# Side-chain recognition between an antibody Fv and CyaY

The target was the iron-sulfur cluster assembly protein CyaY from Burkholderia cenocepacia.

Target sequence: MSDTEYLARAEAVLAAVERTVDVANDGDHDIDLERNGSVLTLTFENGSKIIVNLQPPMKEVWIAAKAGGFHYRFIDGEWRDTRTGTEFFSALTDYATQQAGLPITFSA

Starting Fv, numbered sequentially along each chain: VH: EVQLVQSGAEVKKPGASVKVSCKASGYNITYYPTHWVRQAPGQGLEWIGGIVPVLDLTIYRRKFQGRVTMTADTSTSTVYMELSSLRSEDTAVYYCARSFGDYLDYWGQGTLVTVSS VL: DVQVTQSPSSLSASVGDRVTITCRSSQSLESGLIIIIISWYLHKPGKAPQLLIYETSKRASGVPDRFSGSGSGTDFTLTISSLQPEDFATYYCMQLLAWRVTFGQGTKVEIK

All structures and binding effects described here were computed rather than measured.

## 1. VL W99Y

VL W99, in CDR-L3, lay against CyaY A64, G68 and G69 and hydrogen-bonded to the backbone of A65 and K66. Relative to the starting design, W99Y was predicted to favor complex formation slightly, and the mutant became the incumbent.

Tyrosine kept the G68 contact and hydrogen-bonded to the backbone of A65 and G68. Small target residues leave their main chain accessible, which probably suited either aromatic hydrogen-bond donor.

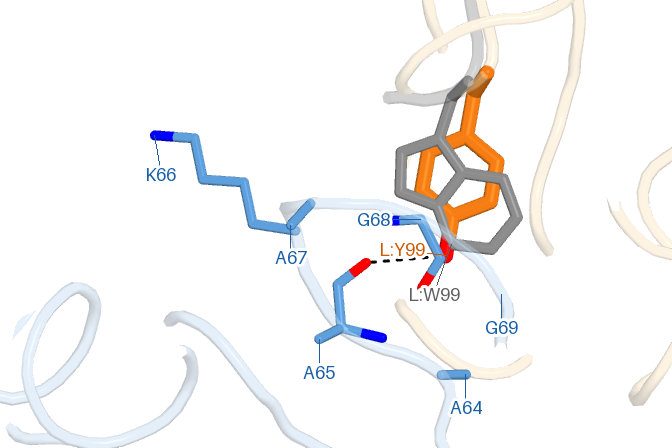
VL W99Y, with the old side chain in gray, the new one in orange and CyaY residues A64 to G69 in blue. Only one of the repeated predictions is pictured each time, with dashes for its possible hydrogen bonds; some don't hold up in repeat predictions, and the text doesn't count them.

## 2. VH D102E, VL I35G and VL I37Q

VH D102, in CDR-H3, formed a salt bridge with CyaY R83, while VL I35 and I37, in CDR-L1, touched T84 and R83 respectively. In predicted binding, the mutant carrying D102E, I35G and I37Q was essentially unchanged, and the incumbent stayed.

Glutamate preserved the salt bridge. VL G35 only grazed T84 and VL Q37 found no lasting partner, but VL I34 gained contacts with CyaY F70, T84 and Y95, perhaps offsetting those losses.

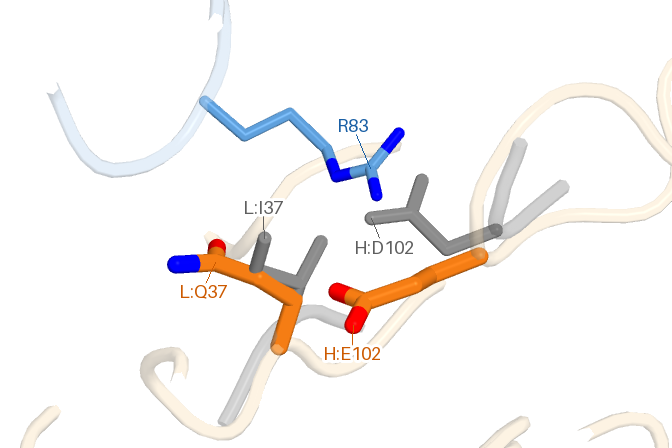
VH D102E and VL I37Q, shown with CyaY R83.

## 3. VH F100R, VL I37Q and VL Y99Q

VH F100R replaced a CDR-H3 ring resting on CyaY M58, W62 and H71, VL I37Q replaced a neighbor of R83, and VL Y99Q replaced the hydrogen-bond partner of A65 and G68. The computed outcome for binding was a steep decline, and the mutations were dropped.

The complex could not be modelled reliably, so the new contacts were uncertain. Exchanging two interface aromatics for flexible polar side chains was a plausible cause, although no mutation could be blamed individually.

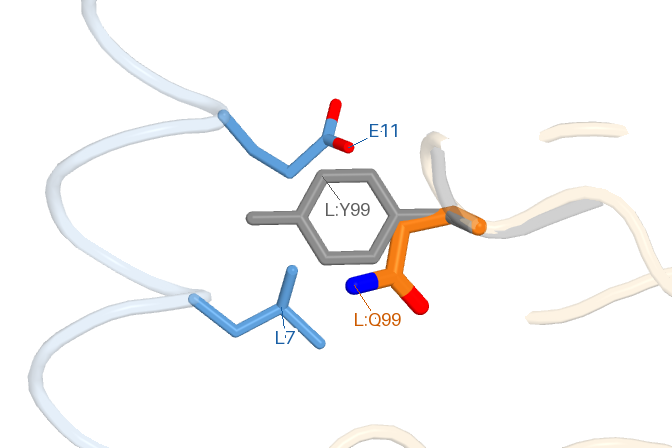
VL Y99Q, with the old binder laid onto the new pose and CyaY L7 and E11 drawn.

## 4. VL A98H

VL A98, in CDR-L3, made only glancing contact with CyaY K66, A67 and G68. A98H was expected to raise affinity for the target greatly, and this mutant became the incumbent.

Histidine rested against G68 and F70, and the Fv shifted on the target. VL L33 reached R83, while VL I34 met T84 and formed a main-chain hydrogen bond with R83. Packing was lost between VH Y32 and W62, VH F100 and H71, and VL E55 and R83. The gain may therefore have reflected the new arrangement as much as the imidazole itself.

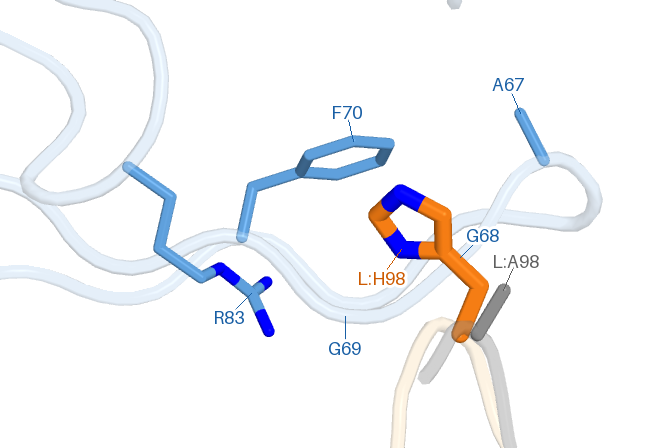
VL A98H, with the old binder laid onto the new pose, beside CyaY A67 to F70 and R83.

## 5. VH Y31F

VH Y31, in CDR-H1, brushed CyaY N36 and V39. Relative to the incumbent, Y31F was predicted to leave complex formation about the same, and it was not kept.

Phenylalanine still only skimmed V39, and VH L57 gained a contact with CyaY K66. In this pose the hydroxyl apparently contributed little.

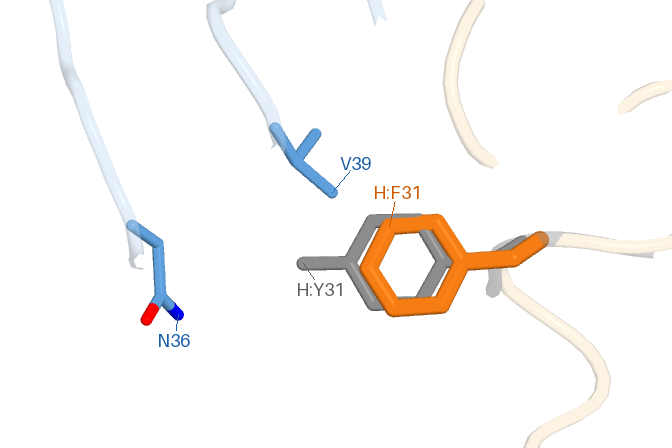
VH Y31F, shown with CyaY N36 and V39.

## 6. VH F100Y

In the incumbent, VH F100 sat against CyaY Q55, M58 and W62. Modelled binding of the F100Y mutant was effectively unchanged, so phenylalanine remained.

Tyrosine held the same contacts and added a hydrogen bond to Q55. Elsewhere, VL L33 moved from R83 to T84, which VL I34 released. An added hydrogen bond often just repays the cost of taking its partners out of water, as may have happened here.

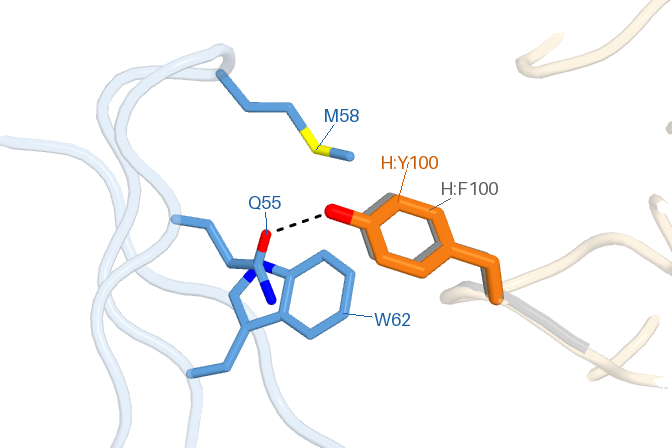
VH F100Y, shown with CyaY Q55, M58 and W62.

## 7. VL I35W

The mutation VL I35W enlarged a residue whose main chain hydrogen-bonded to that of CyaY R83. The predicted outcome for binding was a decline, and the incumbent stood.

Tryptophan kept that bond and added packing and further backbone hydrogen bonding with R83. VL L96 also bonded to R83, while VL L33 left it for T84. These richer contacts did not explain the decline.

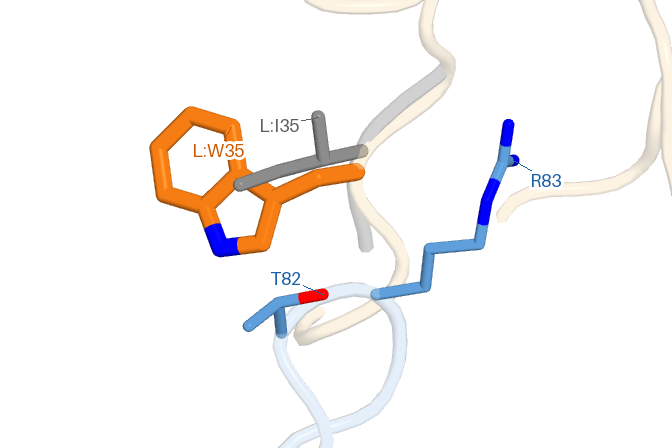
VL I35W, shown with CyaY T82 and R83.

## 8. VH Y31F, VL I37T and VL H98A

VH Y31 lay at the fringe of CyaY N36 and V39, VL I37 touched R83, and VL H98 rested on G68 and F70. Together, Y31F, I37T and the reversion H98A were expected to raise affinity, and all three passed into the new incumbent.

The pose shifted again, and VH F31 settled onto the strand residues V39 and N53. VH Y32 regained W62, VH F100 regained H71, and VL L33 traded R83 for T86. VL T37 had no stable contact, VL A98 scarcely reached the target, and VL I34 lost its hold on R83 and T84.

Y31F alone had been neutral and histidine at VL 98 had been strongly favored, so the value of these residues probably depended on the pose. No single mutation could be credited.

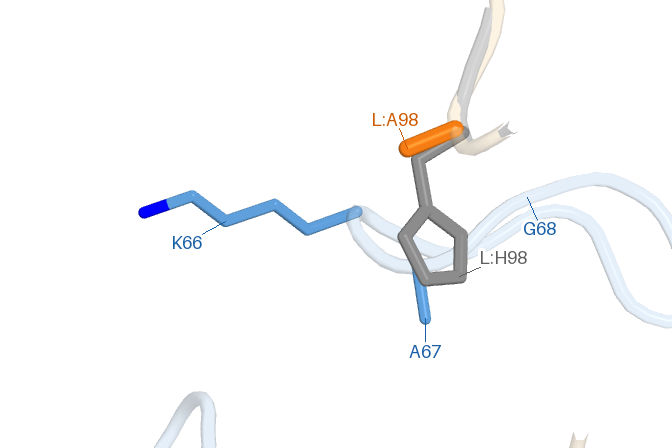
VL H98A, with the old binder laid onto the new pose, beside CyaY K66, A67 and G68.

## 9. VH L55M, VH F100V and VL Y99W

VH L55, in CDR-H2, touched CyaY K49 and A64, VH F100 covered M58, W62 and H71, and VL Y99 bonded to the backbone of A65 and G68. Relative to the incumbent, L55M, F100V and Y99W were predicted to leave complex formation largely unaffected, and none was retained.

Methionine lay on A64 and A65, whereas valine hardly reached H71. Tryptophan spread over A64, G68 and G69 and bonded to the A65 backbone. VL L33 lost T86, A91 and D94, but VL T37 met R83 and VL A98 gained packing and a main-chain bond with A67. Such gains may have compensated for the missing ring at VH 100.

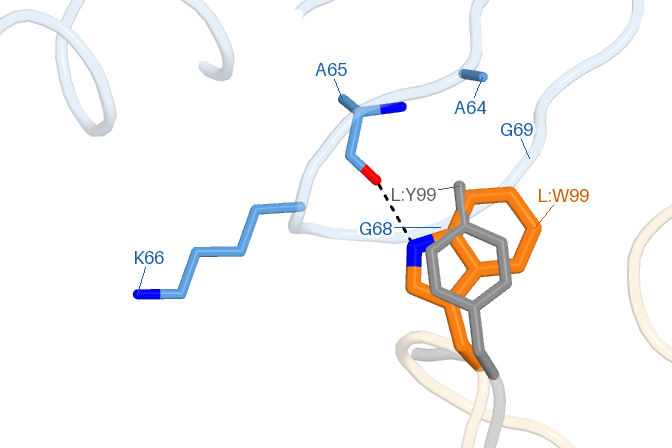
VL Y99W, shown with CyaY A64, A65, K66, G68 and G69.

## 10. VL A98W

VL A98 again sat at the edge of CyaY K66, A67 and G68. In computed binding, the A98W mutant was severely impaired, and alanine stayed.

No dependable binding geometry emerged. The indole may have been hard to accommodate with the surrounding residues unchanged, but there were no trustworthy contacts to confirm this.

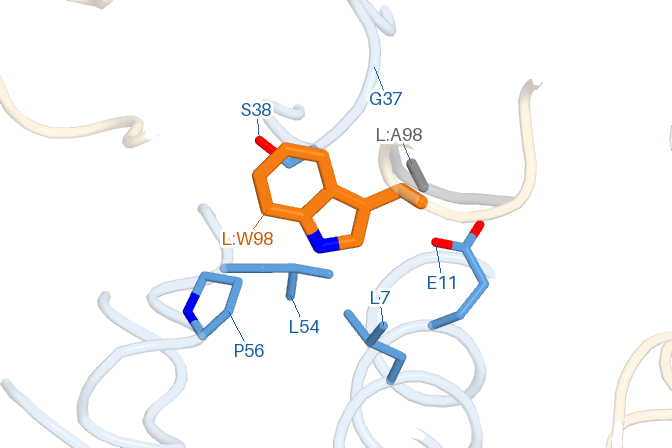
VL A98W, with the old binder laid onto the new pose and CyaY L7, E11, G37, S38, L54 and P56 drawn.

## 11. VH F31R, VH V54F and VH D102Q

Three mutations were made in VH: F31R at the contact with CyaY V39 and N53, V54F at the CDR-H2 contact with I51, and D102Q at the salt bridge with R83. The predicted result was a large decline in binding, and the incumbent was retained.

The placement of the Fv was uncertain. A charge beside V39, extra bulk against I51 and a neutral partner for R83 could each have been costly, but their effects were not separated.

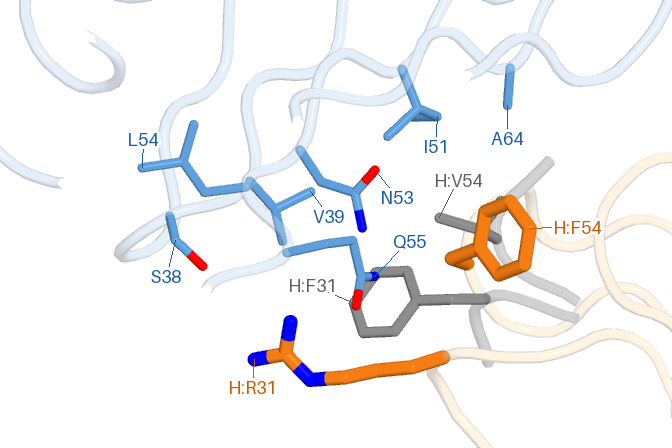
VH F31R and V54F, shown with CyaY residues including V39, I51 and N53.

## 12. VL L33S

VL L33, in CDR-L1, lay across CyaY T86 and the helical residues A91, D94 and Y95. L33S was expected to leave affinity roughly intact, and it was not adopted.

Serine kept only T86, while VL Y99 gained packing against A65 and K66. The leucine's contact with the helix was apparently either modest in value or readily compensated.

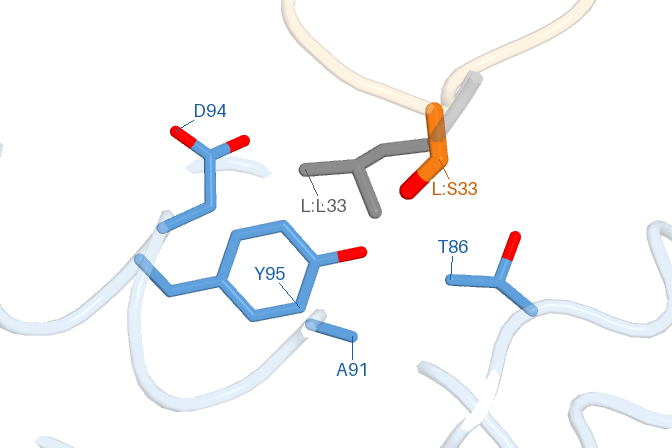
VL L33S, shown with CyaY T86, A91, D94 and Y95.

## 13. VH G101T, VL G32H and VL A98W

VH G101 lightly touched CyaY G69 and H71, VL G32 made a backbone hydrogen bond to T86, and VL A98 skirted K66 to G68. Relative to the incumbent, G101T, G32H and A98W were predicted to make little difference to complex formation, and they were not carried forward.

Threonine reached H71 and R83, histidine kept the T86 bond and added one to D94, and tryptophan rested on A67. VL Y99 gained K66 and VL L33 lost T86. Since A98W alone had fared so poorly, one or both glycine replacements presumably accommodated it or offset its cost.

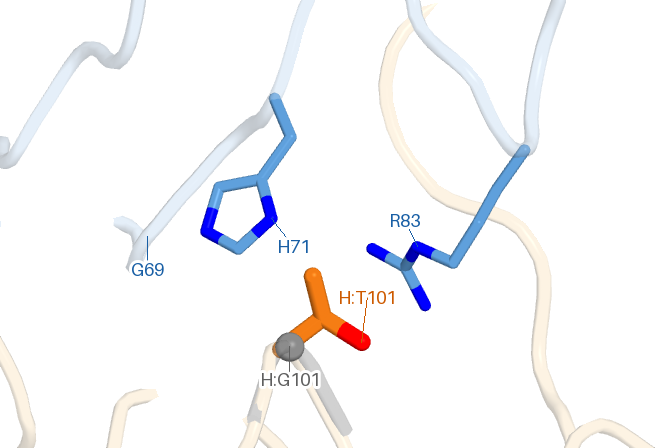
VH G101T, shown with CyaY G69, H71 and R83.

## 14. VH F31I

VH F31 lay against CyaY V39 and N53. Modelled binding of the F31I mutant was greatly impaired, and phenylalanine was kept.

Isoleucine left both partners and touched W62 instead. VL L33 lost T86, A91 and D94, while contacts appeared between VH L55 and A65, VL T37 and R83, and VL Y99 and the G69 backbone. Hydrophobicity alone seemed insufficient, probably because a short, branched side chain could not span the strands as a flat ring did.

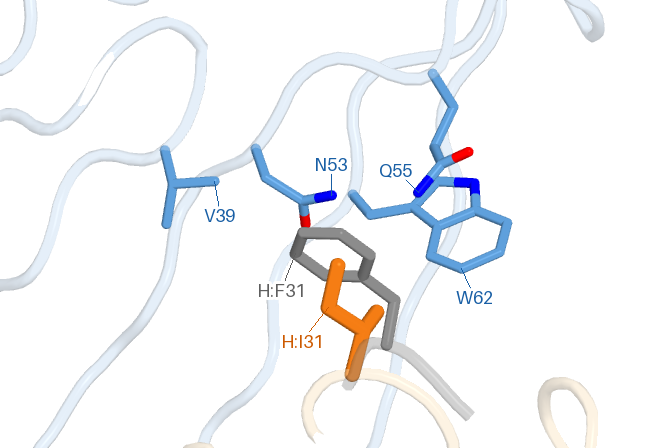
VH F31I, shown with CyaY V39, N53, Q55 and W62.

## The final design and what CyaY asked of it

The best design overall was mutant 8, which differed from the start by VH Y31F, VL I37T and VL W99Y. It was predicted to bind far better than the start, and its interface was modelled with confidence.

Final sequence: VH: EVQLVQSGAEVKKPGASVKVSCKASGYNITFYPTHWVRQAPGQGLEWIGGIVPVLDLTIYRRKFQGRVTMTADTSTSTVYMELSSLRSEDTAVYYCARSFGDYLDYWGQGTLVTVSS VL: DVQVTQSPSSLSASVGDRVTITCRSSQSLESGLIIITISWYLHKPGKAPQLLIYETSKRASGVPDRFSGSGSGTDFTLTISSLQPEDFATYYCMQLLAYRVTFGQGTKVEIK

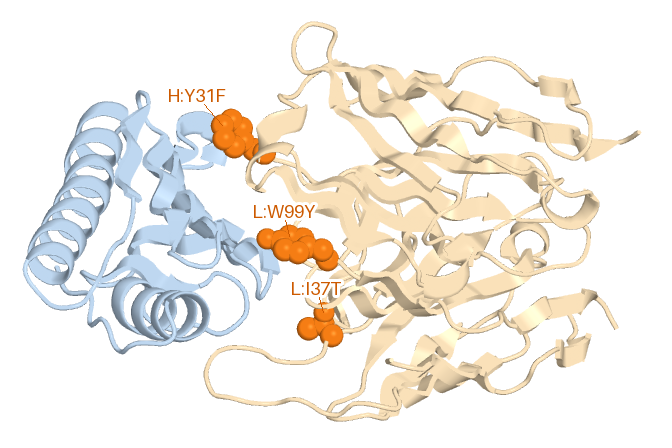
The whole final complex, with CyaY in pale blue, the Fv in pale orange and the side chains that differ from the start as orange spheres.

The predictions favored nonpolar VH side chains over the CyaY strands: an aromatic ring at VH 31 on V39 and N53, supported by VH Y32 on W62, V54 on I51 and L55 on K49 and A64, although these supporting residues were never varied alone. Phenylalanine and tyrosine served equally at VH 100, against M58 and W62, and valine was tolerated in one combination. VL 99 suited an aromatic donor to the backbone around A65 and G68, with tyrosine slightly ahead. Either acidic residue at VH 102 maintained the salt bridge with R83.

CDR-L1 tolerated smaller side chains, while the preference at VL 98 depended on the rest of the design. The predictions argued against isoleucine at VH 31, tryptophan at VL 35, tryptophan introduced alone at VL 98, and combinations that replaced interface aromatics with arginine or glutamine.